The target was 50S ribosomal protein L22 from a Candidatus Aenigmatarchaeota archaeon: MKTAIAKVTNAAISLKTSRLLLKEIKGKKVGSAKKLLEGMISKKRDIDGQYHTKTTKEILDIVKSAEANAKNKTMNVDRLFIRNARADKAEKRMLAKSRTPHRGRIGKSASIEIVVEER

The starting binder was a nanobody of 116 residues: EVQLVESGGGLVQAGGSLGLSCSASGLTDSIQSMGWYRQAPGKQREFVARIYLFGLAHYADTVKGRFTISRDNAKNTVYLQMNSLKPEDTAVYYCSSIDVDNEEYWGQGTLVTVSS

The predicted pose of the binder on its target:
Amino acid sequence: MKTAIAKVTNAAISLKTSRLLLKEIKGKKVGSAKKLLEGMISKKRDIDGQYHTKTTKEILDIVKSAEANAKNKTMNVDRLFIRNARADKAEKRMLAKSRTPHRGRIGKSASIEIVVEER
Amino acid sequence: EVQLVESGGGLVQAGGSLGLSCSASGLTDSIQSMGWYRQAPGKQREFVARIYLFGLAHYADTVKGRFTISRDNAKNTVYLQMNSLKPEDTAVYYCSSIDVDNEEYWGQGTLVTVSS
Repeated sequence: MKTAIAKVTNAAISLKTSRLLLKEIKGKKVGSAKKLLEGMISKKRDIDGQYHTKTTKEILDIVKSAEANAKNKTMNVDRLFIRNARADKAEKRMLAKSRTPHRGRIGKSASIEIVVEER
Repeated sequence: EVQLVESGGGLVQAGGSLGLSCSASGLTDSIQSMGWYRQAPGKQREFVARIYLFGLAHYADTVKGRFTISRDNAKNTVYLQMNSLKPEDTAVYYCSSIDVDNEEYWGQGTLVTVSS
């Protein structure tokens, strides 16, 4: 069974939102997943202006990378499906400011892995 | 080829609650998301909330914390629970669906009136 993978570590995106988005695309044909994500970005710009567009765009780029990796392995991109899609907590690097107790700058970050397979 | 029917509209006092529902029929396997928009007299239609197949939901800032969107995939039905209603929430509420080709379908609307 032929597979291809794309990973991004320590992306500056929400883990919670990433997991929800990945759940929406898991098991889909890669073309259908791209259409879904592109539609979310388009509707957000035109209708509601939501801040989650960054996370959606990042995941779309990772799907495109997995597709490109599959093409490099001579897979038929028209037969690619998202077999697995996961987001994990990324390493957080935090320094508390010495003059502002308990207030640290924690950037939300996630590591994303998308596995596609030819079916 | 998706058909949407809203229900649940009516008159409610400010501070009250009201639940809307929207049933989808036709080629429902092609639906990617369902949502709600509203249009007050003399104003443009505005986004209220949208939910995707597995629970990702988005809300307009004006309704966050007061409205909850949910769906029952077995019944192809989307719900909008509206709490802490304000006179400014008075509008015709339209159900919308977006299919796999990003084509948008609309219901006929249900009137919600919030009196002070």

Residues are numbered sequentially along each chain, without an antibody numbering scheme. The site combined hydrophobic and charged helical residues with a neighbouring loop. The binder's CDR2 hydrogen-bonded to target Glu24 through the backbone of residues 53 to 56, while its Tyr52 and Leu56 together covered target Leu20, Leu21, Leu36 and Met40. In CDR3, Asp101 and Glu104 formed salt bridges with target Lys35 and Lys43, respectively.

All structures and effects on binding described here were computed, not measured.

## Mutant 1: F54K/V100N

With F54K/V100N, predicted binding was greatly reduced from the start. In CDR2, Phe54 had rested against target Lys23 and Glu24, while Val100 in CDR3 only grazed target Lys35. Both changes replaced hydrophobic side chains with polar ones, but the mutant could not be placed reliably, leaving the cause unclear.

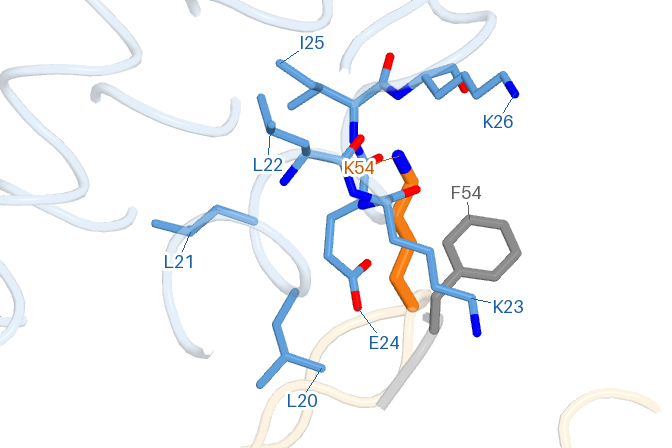
F54K overlaid on the earlier pose near target Lys23, Glu24 and Lys26, with the old side chain gray, the new one orange and target residues blue. Throughout, dashed lines are the polar contacts of just the one model drawn; a bond that most other predictions lack is treated as absent in the text.

## Mutant 2: E104R

E104R, also made on the starting design, lowered predicted affinity. Binder Glu104 had paired with target Lys43, so arginine probably turned an attraction into a repulsion. There was no dependable pose to confirm this.

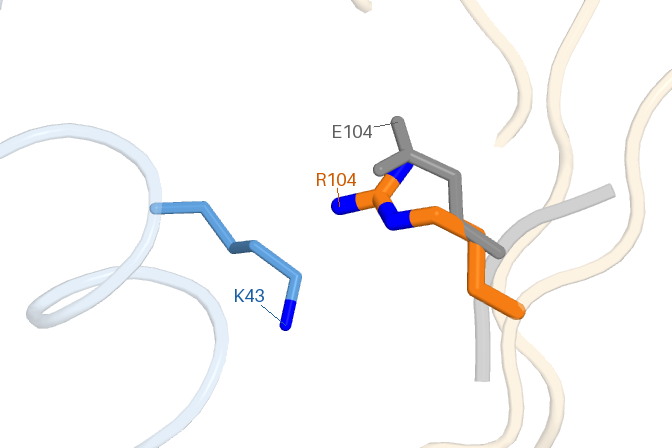
E104R beside target Lys43.

## Mutant 3: F54K/H58I

F54K/H58I greatly improved predicted binding and became the best design so far. Binder Lys54 kept the phenylalanine's contacts with target Lys23 and Glu24 and added hydrogen bonds to the backbone of target Lys23 and Lys26. Lysine can do both because its long hydrocarbon stem ends in a hydrogen-bond donor.

Further along CDR2, His58 had touched target Lys44, whereas Ile58 met target Ile47 and Tyr51, natural partners for a hydrophobic side chain. Neither change was tested alone, so the credit belonged to the pair.

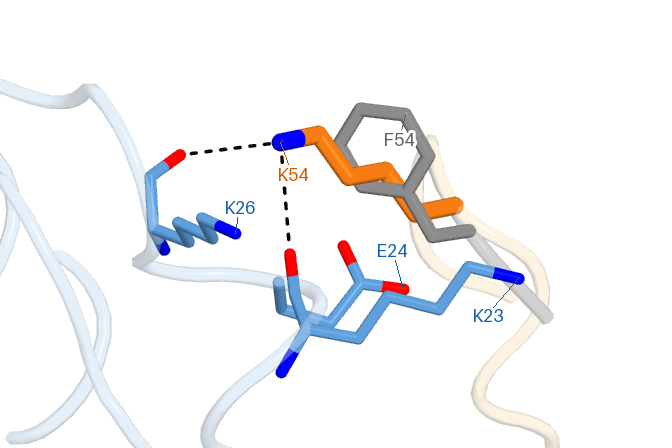
F54K with target Lys23, Glu24 and Lys26.

## Mutant 4: L56W/E104W

When L56W/E104W was added to that design, the modelled interface deteriorated sharply. Binder Leu56 had fitted against target Leu20 and Glu24, and binder Glu104 still paired with target Lys43. Tryptophan may have crowded the first site while removing the charge at the second, although the model settled on no clear arrangement.

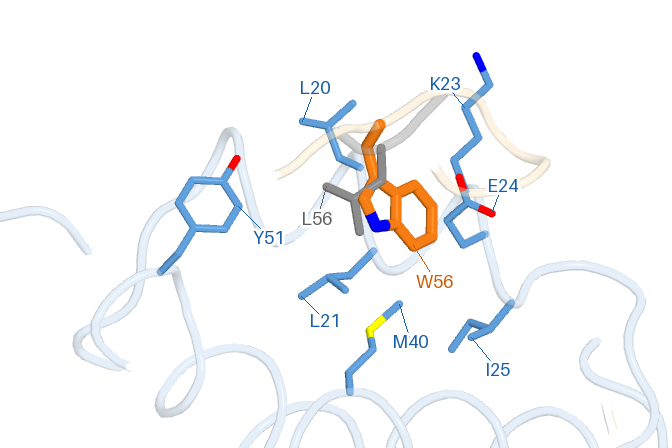
L56W overlaid on the earlier pose, among target Leu20, Leu21, Glu24, Met40 and Tyr51.

## Mutant 5: Y52R

Predicted affinity was much lower with Y52R. The binder's Tyr52 had lain against target Glu24 and Met40. Arginine might seem a good partner for that glutamate, but no convincing pose emerged, suggesting that a flexible, charged chain could not replace the ring's packing.

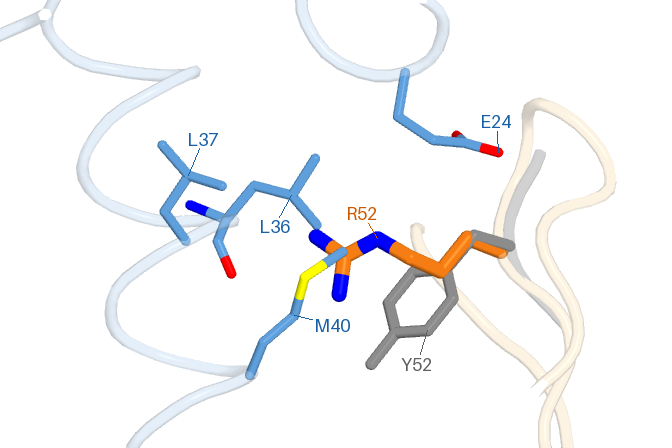
Y52R overlaid on the earlier pose near target Glu24, Leu36, Leu37 and Met40.

## Mutant 6: Y52S

Y52S strongly reduced predicted binding. Serine kept a hydroxyl group but lacked the ring that had reached target Glu24 and Met40, and the mutant's placement was uncertain. Together with Y52R, this pointed to a need for tyrosine's broad aromatic surface.

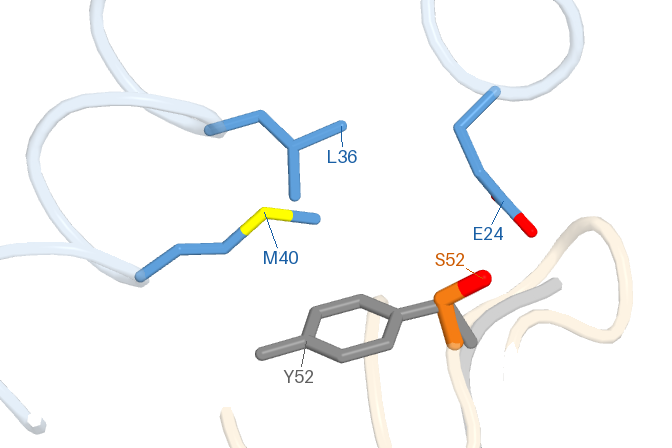
Y52S overlaid on the earlier pose near target Glu24, Leu36 and Met40.

## Mutant 7: Y59K/V100N

With Y59K/V100N the modelled interface improved, and both changes were carried forward. Position 59 in CDR2 had no lasting target contact before or after. Where binder Val100 had only brushed target Lys35, Asn100 used its polar side chain near target Lys28 and Ser32, hydrogen-bonding to the first and resting against the second.

The binder also shifted: its Asn102 gained packing against target Lys35, its Asp61 left the like-charged target Asp48, and its Glu104 lost the bridge to target Lys43. The design now held both changes from mutant 1, so their effect apparently depended on the surrounding sequence.

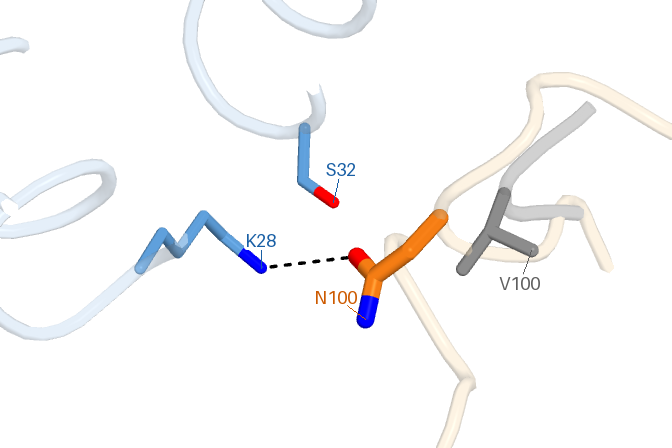
V100N with target Lys28 and Ser32.

## Mutant 8: Y52P/I58L

Y52P/I58L gave much lower predicted affinity. Binder Tyr52 had covered target Glu24, Leu36 and Met40, and binder Ile58 had touched target Tyr51. Proline removed the aromatic ring and may have distorted the CDR2 backbone. No reliable pose was found, and the part played by the milder I58L remained unknown.

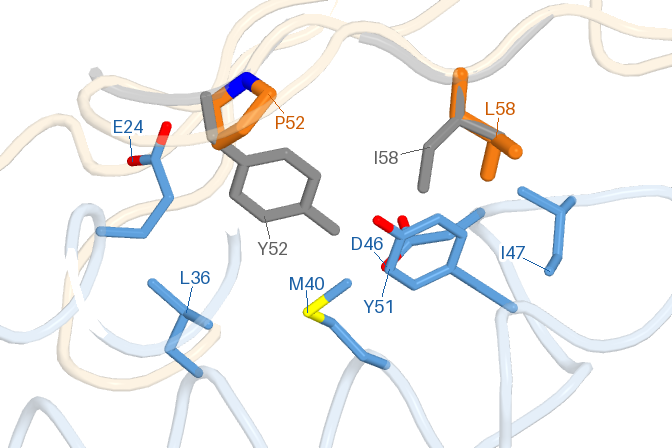
Y52P/I58L overlaid on the earlier pose near target Glu24, Leu36, Met40, Ile47 and Tyr51.

## Mutant 9: N100W/N102D

The CDR3 pair N100W/N102D greatly reduced predicted binding. Trp100 spread over target Lys28, Ser32 and Leu36 but lacked the hydrogen bond to Lys28. Binder Asp102 formed a salt bridge with target Arg45, giving up asparagine's packing and hydrogen bond at target Lys35.

As the pose moved, binder Asp101 also lost its bridge to Lys35, and framework Phe47 left target Asp46. The new contacts apparently could not repay these losses.

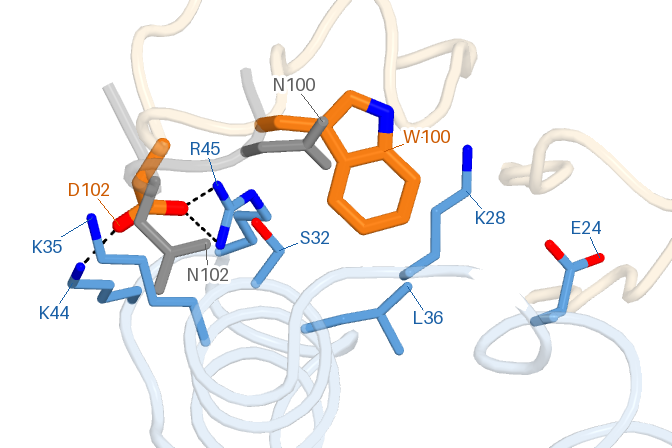
N100W/N102D among target Lys28, Ser32, Lys35, Leu36 and Arg45.

## Mutant 10: E104R

E104R, now made on mutant 7, raised predicted affinity and was kept. Binder Glu104 had by then paired with target Arg45, whereas Arg104 only skimmed target Asp46, Ile47 and Asp48. The binder repositioned, so that its Phe47 exchanged target Asp46 for Gly49, its Arg50 hydrogen-bonded to that glycine's backbone, and its Leu56 reached target Leu21.

The gain probably came from this new seating, perhaps helped by a positive charge near the target's aspartates. The same change had lowered predicted affinity in mutant 2, where its surroundings were different.

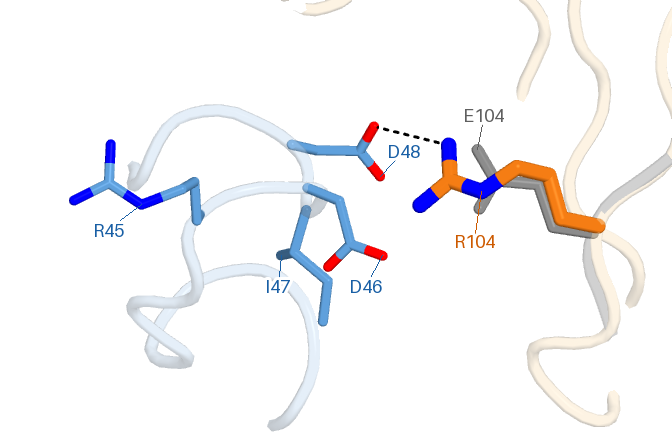
E104R near target Arg45, Asp46, Ile47 and Asp48.

## Mutant 11: K54G/N100H

The modelled interface deteriorated with K54G/N100H. Binder Gly54 made backbone hydrogen bonds to target Lys23 and Glu24 but had no side chain to lay against them. Binder His100 lost the hydrogen bond to target Lys28 and made only glancing contacts. The bond from binder Arg50 to target Gly49 also disappeared, and any of these losses could have contributed.

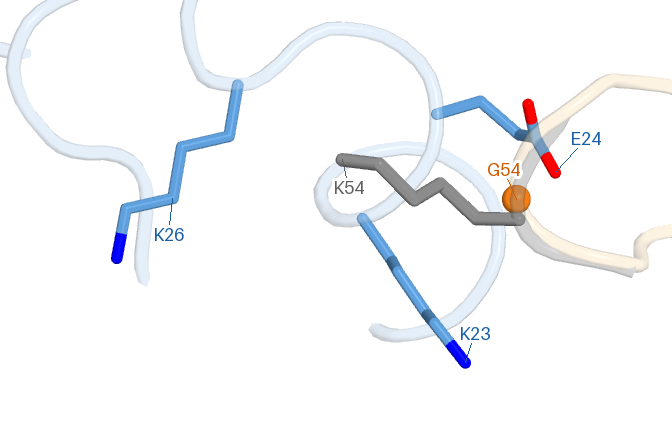
K54G with target Lys23, Glu24 and Lys26.

## Mutant 12: Y52I/D101W

For Y52I/D101W, predicted affinity was far lower. Isoleucine, though hydrophobic, lacked the flat ring that had covered target Glu24, Leu36 and Met40. Tryptophan could not reproduce the salt bridge from binder Asp101 to target Lys35. Either change or both may have been responsible, and the new contacts could not be established.

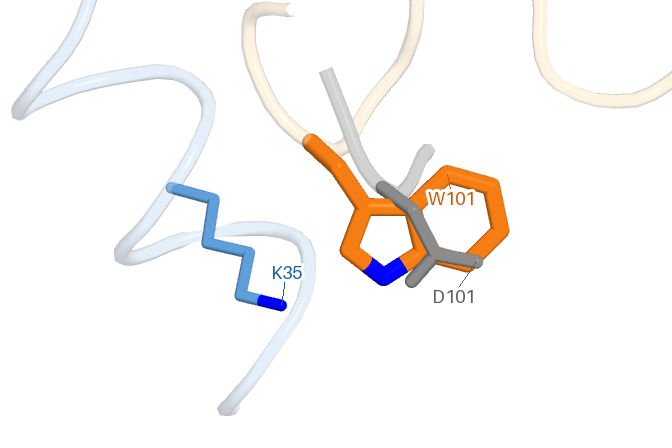
D101W beside target Lys35.

## Mutant 13: R50E/L53P

R50E/L53P, both in CDR2, sharply reduced predicted binding. Glu50 traded the bond to target Gly49 for a salt bridge with target Lys43 and a hydrogen bond to target Tyr51. Binder Pro53, having no backbone NH to donate, lost leucine's hydrogen bond to target Glu24.

In the shifted pose, binder Tyr52 and Ile98 also reached target Lys43, but binder Phe47 left target Asp48 and Gly49, and binder Leu56 left target Tyr51. As in mutant 9, a new salt bridge seemed to be outweighed by the contacts surrendered.

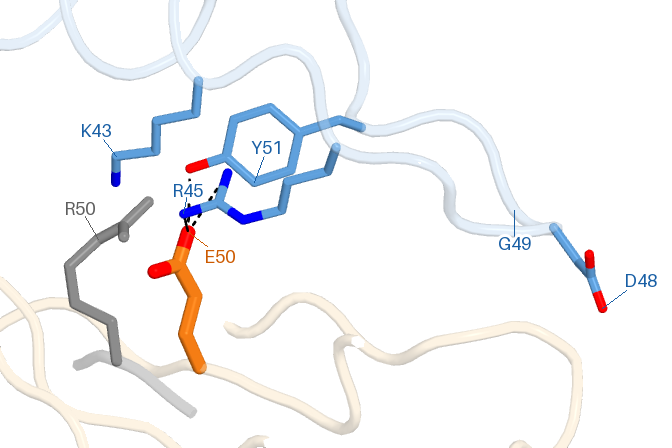
R50E among target Lys43, Arg45, Asp48, Gly49 and Tyr51.

## Mutant 14: N100V

N100V restored the starting residue and lowered predicted affinity. Valine's side chain could not hydrogen-bond to target Lys28, and it scarcely reached target Ser32 and Lys35. This single reversal isolated the value of binder Asn100, which had first been kept as half of a pair.

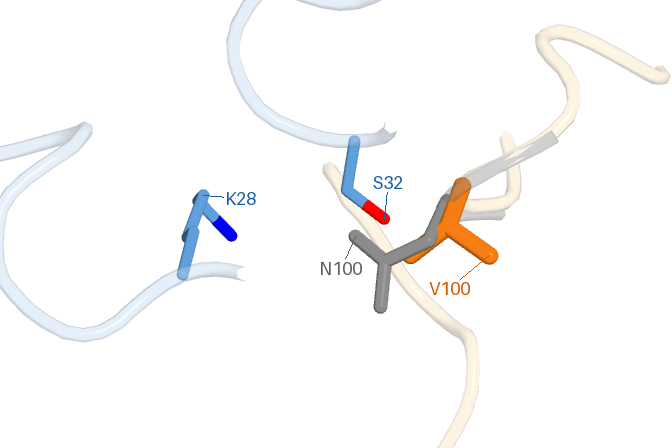
N100V with target Lys28 and Ser32.

## Mutant 15: R50G/Y52Q

With R50G/Y52Q the modelled interface deteriorated severely. Glycine replaced the arginine that had bonded to target Gly49, and glutamine offered a polar amide where tyrosine had covered target Glu24, Leu36 and Met40. The pose was unresolved, as with every replacement of binder Tyr52, although R50G may have contributed.

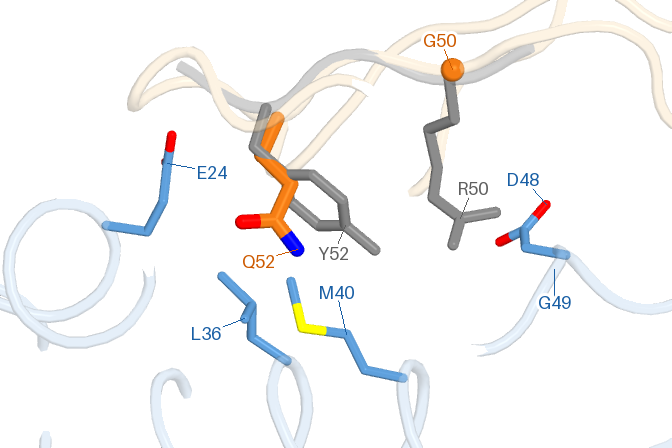
R50G/Y52Q overlaid on the earlier pose near target Glu24, Leu36, Met40, Asp48 and Gly49.

## Mutant 16: Q32N

Q32N, in CDR1, greatly reduced predicted binding. Gln32 had leaned on target Leu36, while the shorter Asn32 hydrogen-bonded to target Lys28 instead. In CDR3, Asn100 lost its packing against target Ser32, and Asp101 and Asn102 lost their salt bridge and hydrogen bond to target Lys35. Removing one methylene group thus appeared to unsettle a neighbouring loop.

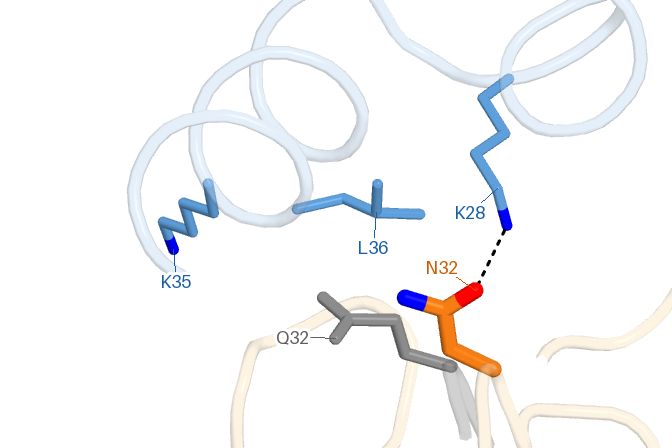
Q32N with target Lys28, Lys35 and Leu36.

## What the predictions favored

The best design overall was mutant 10, which carried F54K/H58I/Y59K/V100N/E104R and had much higher predicted affinity than the start.

Its sequence was: EVQLVESGGGLVQAGGSLGLSCSASGLTDSIQSMGWYRQAPGKQREFVARIYLKGLAIKADTVKGRFTISRDNAKNTVYLQMNSLKPEDTAVYYCSSIDNDNERYWGQGTLVTVSS

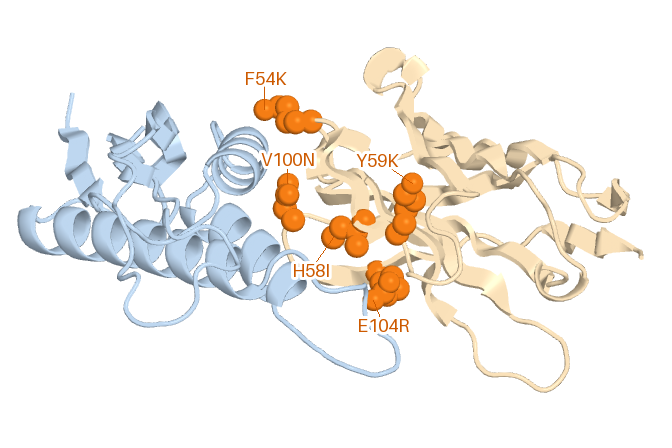
The final complex, with the target pale blue, the binder pale orange and side chains that differ from the start as orange spheres.

The predictions favored a CDR2 whose backbone held target Glu24, with an aromatic Tyr52 and a medium-sized Leu56 over the target's leucines and Met40. The best design paired a long hydrogen-bond donor at binder position 54 with a hydrophobic residue at 58, beside target Tyr51. Binder Arg50 and framework Tyr37 and Phe47 engaged the target loop at Asp48 and Gly49.

Along the target's stretch from Lys28 to Leu36, the predictions favored polar binder residues: glutamine at 32, the small amides of asparagine at 100 and 102, and a negative charge at 101 facing target Lys35. Arginine at binder position 104 was favored only once other changes were in place.

The predictions argued against replacing binder Tyr52 or shortening Gln32. Less certainly, because these changes came in pairs, they also disfavored proline at 53, glycine at 54 and tryptophan at 56 or in CDR3. New contacts were a poor trade when they cost bonds to target Glu24 or Lys35.